The target is the ribosomal-protein-alanine N-acetyltransferase of an Acetobacteraceae bacterium.

Target sequence: MILKSEVEKEKRIMRPICMAHVPLLALIDEKCFASDLCWSADLFRSVLETGGWGEFLMLAEMPIGFYLCRSVAGETEILTLGILPEFQGKGLGKYLMESLFKGAKSYKAEEIFLEVEESNFAARRLYQNSGFKILGRRADYYGKGRDAFVMGFRPVWPE

Starting nanobody, numbered sequentially along the chain: QVQLVESGGGLVQAGGSLRLSCAASGRTFIINNMGWFRQAQGKEREFVATINWNNGDTYYTNSVKGRFTISRDDATNTVYLQMNSLKPEDTAIYYCAATQLRRYGYASDERLYLYWGQGTQVTVSS

Modelled complex:
Amino acid sequence: MILKSEVEKEKRIMRPICMAHVPLLALIDEKCFASDLCWSADLFRSVLETGGWGEFLMLAEMPIGFYLCRSVAGETEILTLGILPEFQGKGLGKYLMESLFKGAKSYKAEEIFLEVEESNFAARRLYQNSGFKILGRRADYYGKGRDAFVMGFRPVWPE
Amino acid sequence: QVQLVESGGGLVQAGGSLRLSCAASGRTFIINNMGWFRQAQGKEREFVATINWNNGDTYYTNSVKGRFTISRDDATNTVYLQMNSLKPEDTAIYYCAATQLRRYGYASDERLYLYWGQGTQVTVSS
Repeated sequence: MILKSEVEKEKRIMRPICMAHVPLLALIDEKCFASDLCWSADLFRSVLETGGWGEFLMLAEMPIGFYLCRSVAGETEILTLGILPEFQGKGLGKYLMESLFKGAKSYKAEEIFLEVEESNFAARRLYQNSGFKILGRRADYYGKGRDAFVMGFRPVWPE
Repeated sequence: QVQLVESGGGLVQAGGSLRLSCAASGRTFIINNMGWFRQAQGKEREFVATINWNNGDTYYTNSVKGRFTISRDDATNTVYLQMNSLKPEDTAIYYCAATQLRRYGYASDERLYLYWGQGTQVTVSS
């Protein structure tokens, strides 16, 4: 119902992703990423079937972003995270990260990891502002001359 | 769609070598990791090796480290598995598989692979 109100005036919420949401998730992902970076619906399904977890960022009942993680033995990896372009630069990334950390806490994460393209300055800034530090670099990870930073965060969970 | 075709299987004596090939065709630009899985008679399919399509990073199951080498040829969209010092326990159907997932740390989970070849038989006799 995006046409009936200002998006910024509506309450934002986080909604868990389930298998029924896979087609919607793939549509949002396609709008967030270039064709060489976006995931197929089948990949989203496979990740969810193998223990992946995540949430949609909702605004006025419209999904405008998402994250997807996997957790094993105290390690949580952020596999993908996107916000629709028209909603970027509005502080919503921080809101999404706060909810992601609540999920990681429930999995008792001792470390949280991700890989991000070196040239993705907006994502890098979001992660650095969230407490992530650069741990390393993977040469040509996204293609020739397209390196990844490996970033990590060791949370101290509040009581 | 992505199609995968394996070749190079056969019968070999223990201690011998074989090289498997897997040619990818179709929408190959979506491939980010390719790998090999194998299934011995009466056993579950198991991970063997994977290679990152872009940077060549490799990962191997412990039982093949030092004996098997996975490699790629960008010009032909082909992945190879060089198998040396073969043992009878390496006897299996070997499957080539591909995934769009970039994170190689999870590339050993066969459920994350969307495209599969038909398999090629490798038999190692004593």

All structures and effects described here are computed predictions, and no binding was measured.

## Variant 1: positions 99 and 103

The first variant is T99->Q + R103->L, both in the nanobody's CDR3. T99 only grazes target L43. R103 forms salt bridges with target E77 and E115, hydrogen bonds to the backbone of I78 and lies against L79.

Predicted affinity falls sharply, and the nanobody cannot be placed reliably. Leucine has no charge to offer the glutamates, which is a likely cause, although the two replacements are not tested separately. The starting nanobody remains the parent sequence.

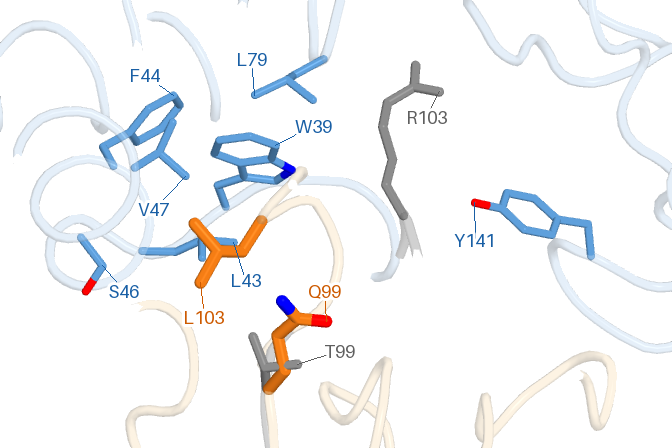
T99->Q + R103->L overlaid on the parent pose near target W39, L43, L79 and Y141, with old side chains gray, new ones orange and target residues blue. These views use one predicted model apiece and draw its polar contacts as dashes; the description keeps to bonds found in a majority of the models.

## Variant 2: positions 55 and 114

N55->R + L114->G alters two loops. In CDR2, N55 hydrogen bonds to the backbone of target A139 and touches D140 and Y141. In CDR3, L114 rests on target D42 and L43.

The pair comes out far behind in the prediction, with no dependable binding geometry. Arginine may be too long for the backbone contact, and glycine gives up a packing side chain. Either could be responsible.

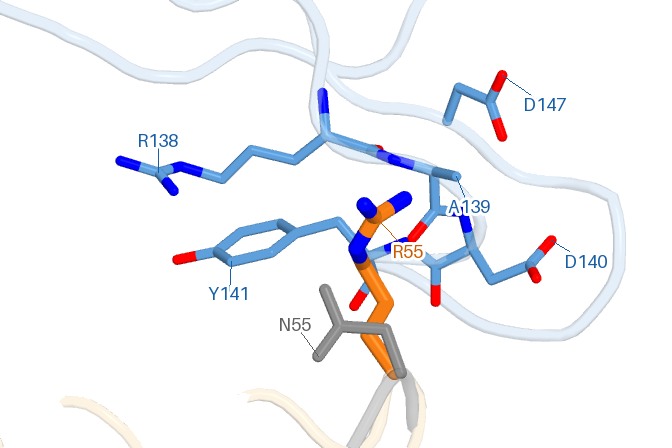
N55->R overlaid on the parent pose beside target A139, D140 and Y141.

## Variant 3: position 111

R111->S shortens a CDR3 residue that lies against target T50 and hydrogen bonds through its own backbone to S46.

Predicted binding is reduced, and the complex has no well-defined pose. Serine can make the same backbone bond, so the loss probably has to do with the missing arginine side chain.

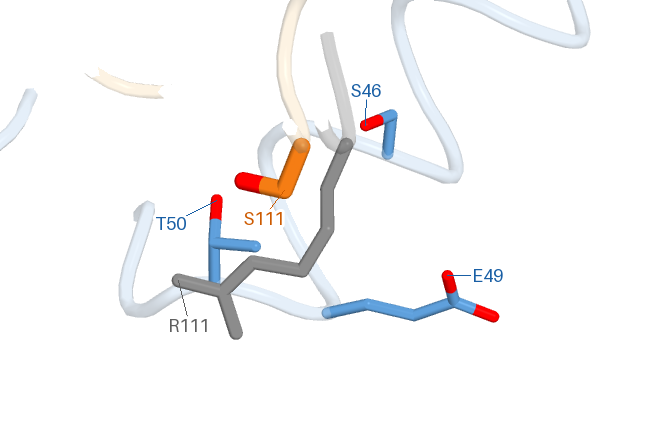
R111->S with target S46, E49 and T50.

## Variant 4: position 105

G105->R adds a long, positive side chain at a CDR3 position that has no consistent contact with the target.

Predicted affinity rises. R105 forms salt bridges with target E75 and E77, extending the pairing with acidic strand residues that nanobody R103 already provides. This added charge complementarity is the likely source of the gain, and the variant becomes the parent sequence.

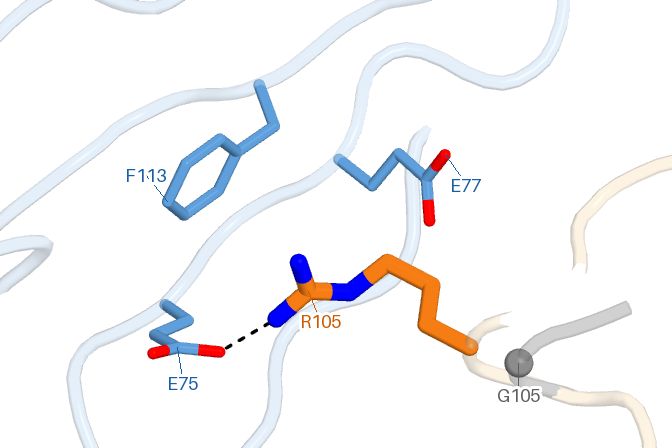
G105->R with target E75, E77 and F113.

## Variant 5: position 55

N55->L exchanges a polar amide for a nonpolar side chain of similar size. In the current parent sequence, N55 bonds to the backbone of target A139 and touches D140.

The replacement is predicted to impair binding. L55 rests on target Y141, but the hydrogen bond is gone, and neighboring nanobody N54 loses its contact with target G143. Hydrophobic contact apparently does not make up for a well-placed polar group on this loop.

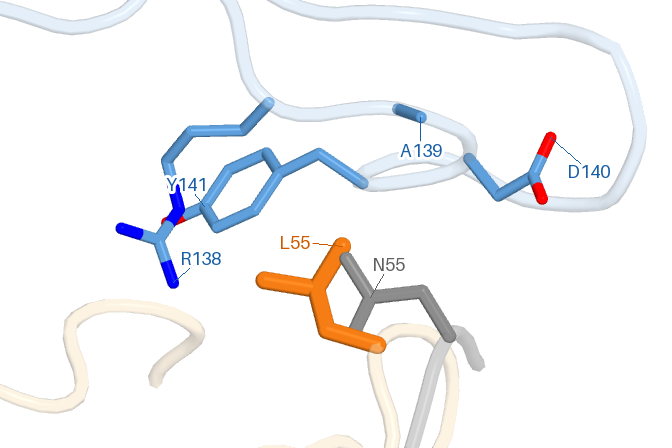
N55->L with target A139, D140 and Y141.

## Variant 6: position 55

N55->R, now on its own, puts a positive charge in place of the asparagine that contacts target A139 and D140.

Predicted binding is greatly reduced, and no reliable pose emerges. Although the acidic D140 might seem a natural partner, the site appears to need the short reach of asparagine. This replacement could account for the result of variant 2, so the effect of L114->G stays unknown.

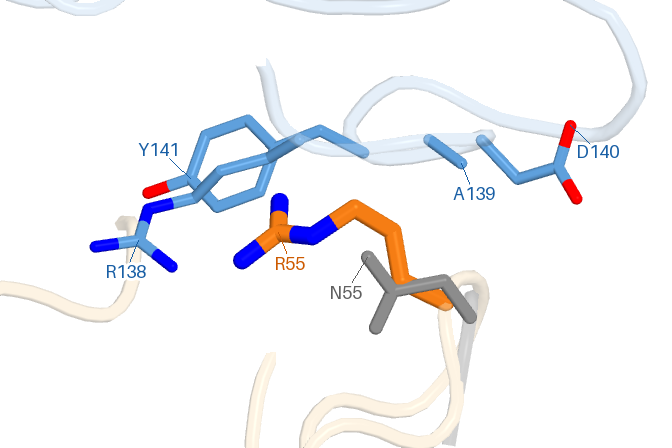
N55->R overlaid on the parent pose near target R138, A139, D140 and Y141.

## Variant 7: position 111

R111->S returns in a parent sequence that contains R105. Here R111 contacts target S46 and T50, and also sits close to the like charge of target R70.

The variant comes out behind in the prediction. S111 keeps the backbone bond to S46 and the contact with T50 while removing the possible repulsion, so the contacts do not explain the decline. Relieving an apparent charge conflict does not guarantee a better design.

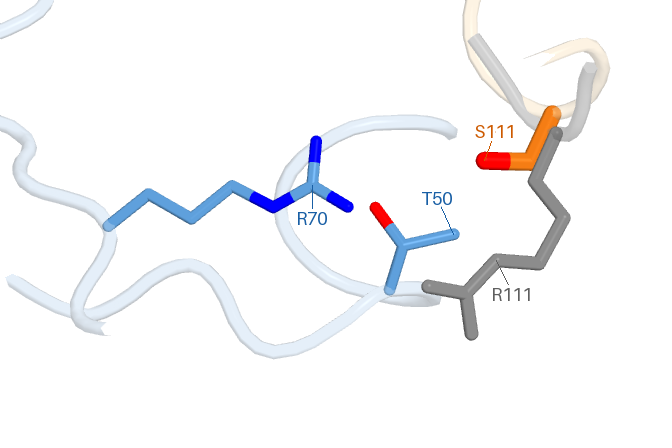
R111->S with target T50 and R70.

## Variant 8: positions 101 and 106

L101->S + Y106->F changes two CDR3 residues. L101 sits against target W39, while Y106 lies on target R70, E77 and L79 and hydrogen bonds to E77.

Predicted affinity drops steeply, leaving the nanobody's placement uncertain. Serine offers the tryptophan little nonpolar surface, and phenylalanine lacks tyrosine's hydroxyl. This variant cannot tell those losses apart.

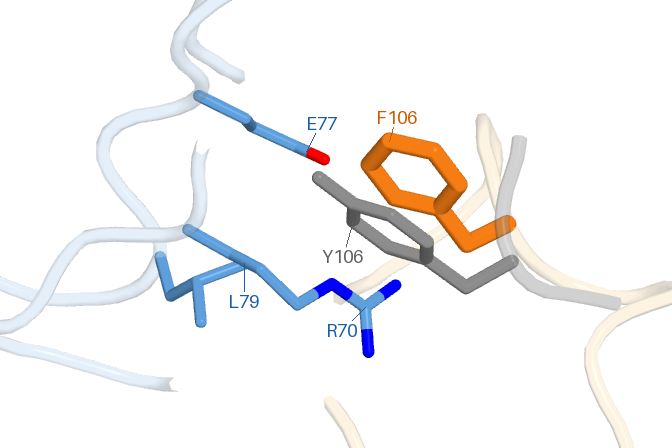
Y106->F with target R70, E77 and L79.

## Variant 9: position 100

Q100->V replaces a CDR3 glutamine that hydrogen bonds to the backbone of target C38 and S40 and to the S40 side chain. It also leans on target W39 and L43.

This is predicted to impair binding severely, and no trustworthy pose is found. Valine is shorter and its side chain cannot hydrogen bond, so it probably leaves the polar groups of this target loop without a partner.

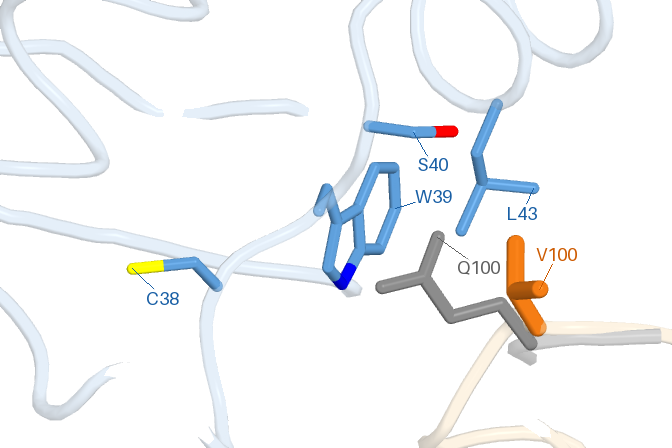
Q100->V overlaid on the parent pose beside target C38, W39, S40 and L43.

## Variant 10: position 109

D109->K reverses the charge of a CDR3 residue that forms a salt bridge with target R70.

The variant falls far behind in the prediction and has no settled binding mode. Lysine presumably turns attraction to R70 into repulsion. The value of a positive charge depends on its immediate neighbors, even on a target with acidic residues close by.

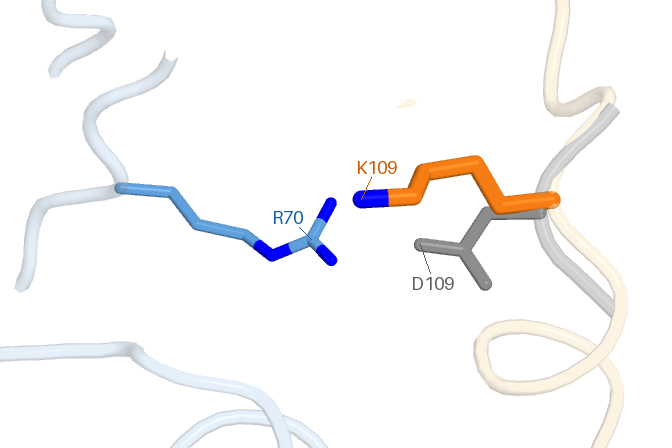
D109->K overlaid on the parent pose next to target R70.

## Variant 11: position 101

L101->F places an aromatic ring where the nanobody's leucine meets target W39.

Predicted affinity falls a long way, and the arrangement of the complex becomes unreliable. Phenylalanine is also hydrophobic, so size or shape is the likelier problem: a broad, rigid ring may not fit the space that leucine fills.

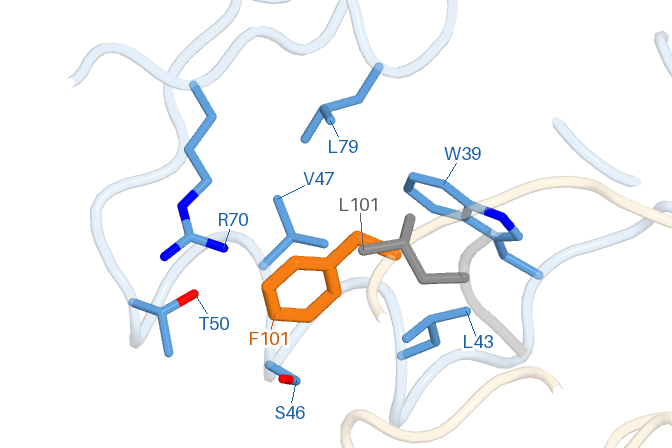
L101->F with target W39, L43, V47 and L79.

## Variant 12: positions 59 and 104

The next variant is Y59->I + Y104->P. Y59, in CDR2, has no lasting contact with the target. Y104, in CDR3, lies against target R138 and hydrogen bonds to it.

Predicted binding is improved, and both replacements enter the parent sequence. I59 also makes no regular contact, while P104 still touches R138 without the hydrogen bond. The contacts do not account for the gain. Proline might stiffen the loop between nanobody R103 and R105, but neither replacement can be credited alone.

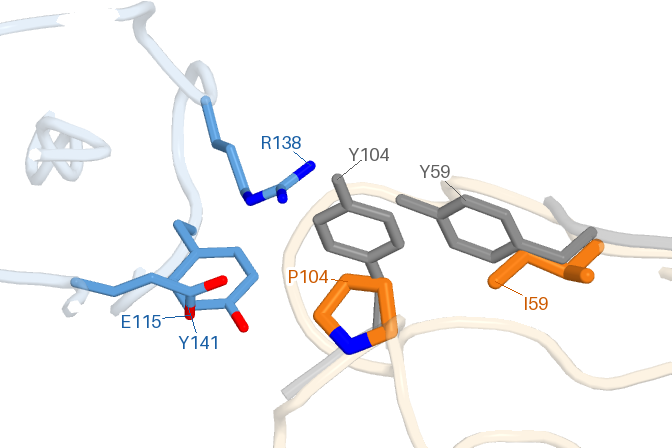
Y59->I + Y104->P with target E115, R138 and Y141.

## Variant 13: positions 55 and 100

N55->M + Q100->H replaces two amide side chains. N55 bonds to the backbone of target A139, and Q100 to target C38 and S40.

Predicted binding is much reduced, with no convincing pose. Methionine lacks the amide, and histidine holds its polar atoms in a different geometry. The result agrees with the earlier variants at both positions, although the share of each replacement is unknown.

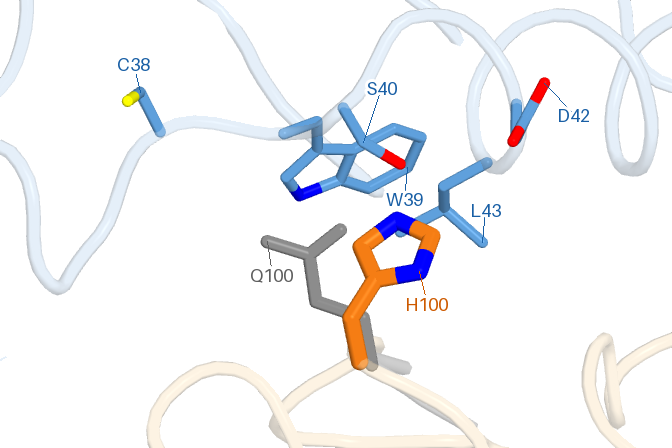
Q100->H overlaid on the parent pose beside target C38, W39, S40 and L43.

## Variant 14: position 29

F29->D swaps an aromatic residue for a small acidic one in CDR1, where F29 makes no persistent contact with the target.

The variant comes out ahead in the prediction and becomes the parent sequence. D29 does not engage the target either, so the contacts offer no explanation. An indirect effect on loop shape or overall charge is possible.

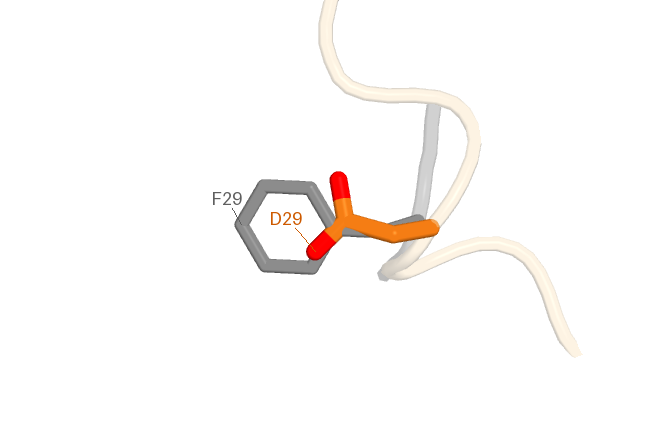
F29->D, with no target residue near enough to be drawn.

## Variant 15: position 101

L101->S, this time alone, shrinks the leucine that nestles against target W39 and L43.

Predicted affinity falls sharply. S101 loses W39 and only brushes L43, and a hydrogen bond gained between nanobody R102 and the backbone of target D36 does not compensate. Together with L101->F, this suggests a need for a medium-sized nonpolar side chain. The serine may also explain variant 8, leaving the effect of Y106->F unresolved.

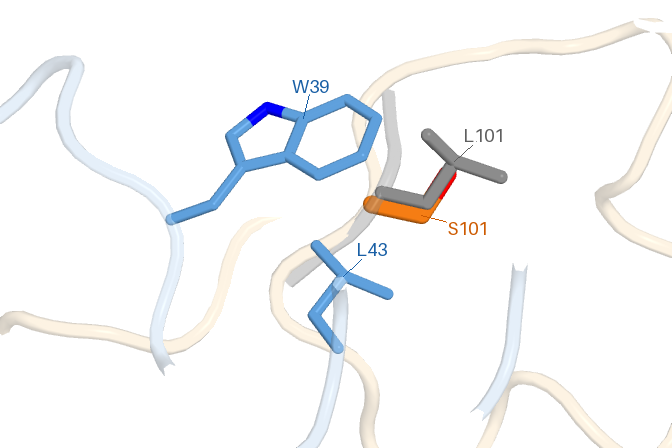
L101->S with target W39 and L43.

## What the predictions favor

The best design is variant 14, which carries F29->D + Y59->I + Y104->P + G105->R. It has a confidently modelled interface and comes out far ahead of the starting nanobody in the prediction.

Final sequence: QVQLVESGGGLVQAGGSLRLSCAASGRTDIINNMGWFRQAQGKEREFVATINWNNGDTIYTNSVKGRFTISRDDATNTVYLQMNSLKPEDTAIYYCAATQLRRPRYASDERLYLYWGQGTQVTVSS

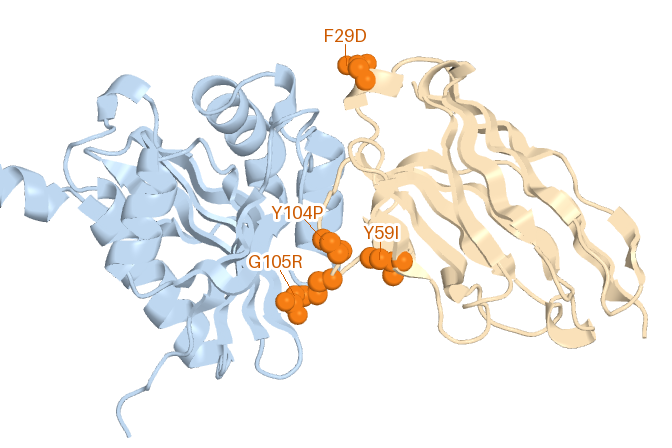
The final complex, with the target pale blue, the nanobody pale orange and the side chains that differ from the start as orange spheres.

The predictions favor an interface carried mainly by CDR3, with charges matched locally. Arginines at nanobody positions 103 and 105 suit the acidic patch of target E75, E77 and E115, while aspartate at 109 pairs with target R70. Amide side chains suit the target's loop backbones: glutamine at 100 for C38 and S40, and asparagine at 55 for A139. Position 101 favors leucine against target W39 and L43, and 111 favors arginine over serine for unclear reasons.

Nanobody N54, R102, Y106, L112 and L114 also contact the target, but none is tested alone. Positions 29, 59 and 104 accept change. The predictions argue against replacing the amides at 55 and 100, reversing the charge at 109, and making 101 either small and polar or bulky and aromatic. Removing the charge at 103 also looks risky, though it is tried only alongside another replacement.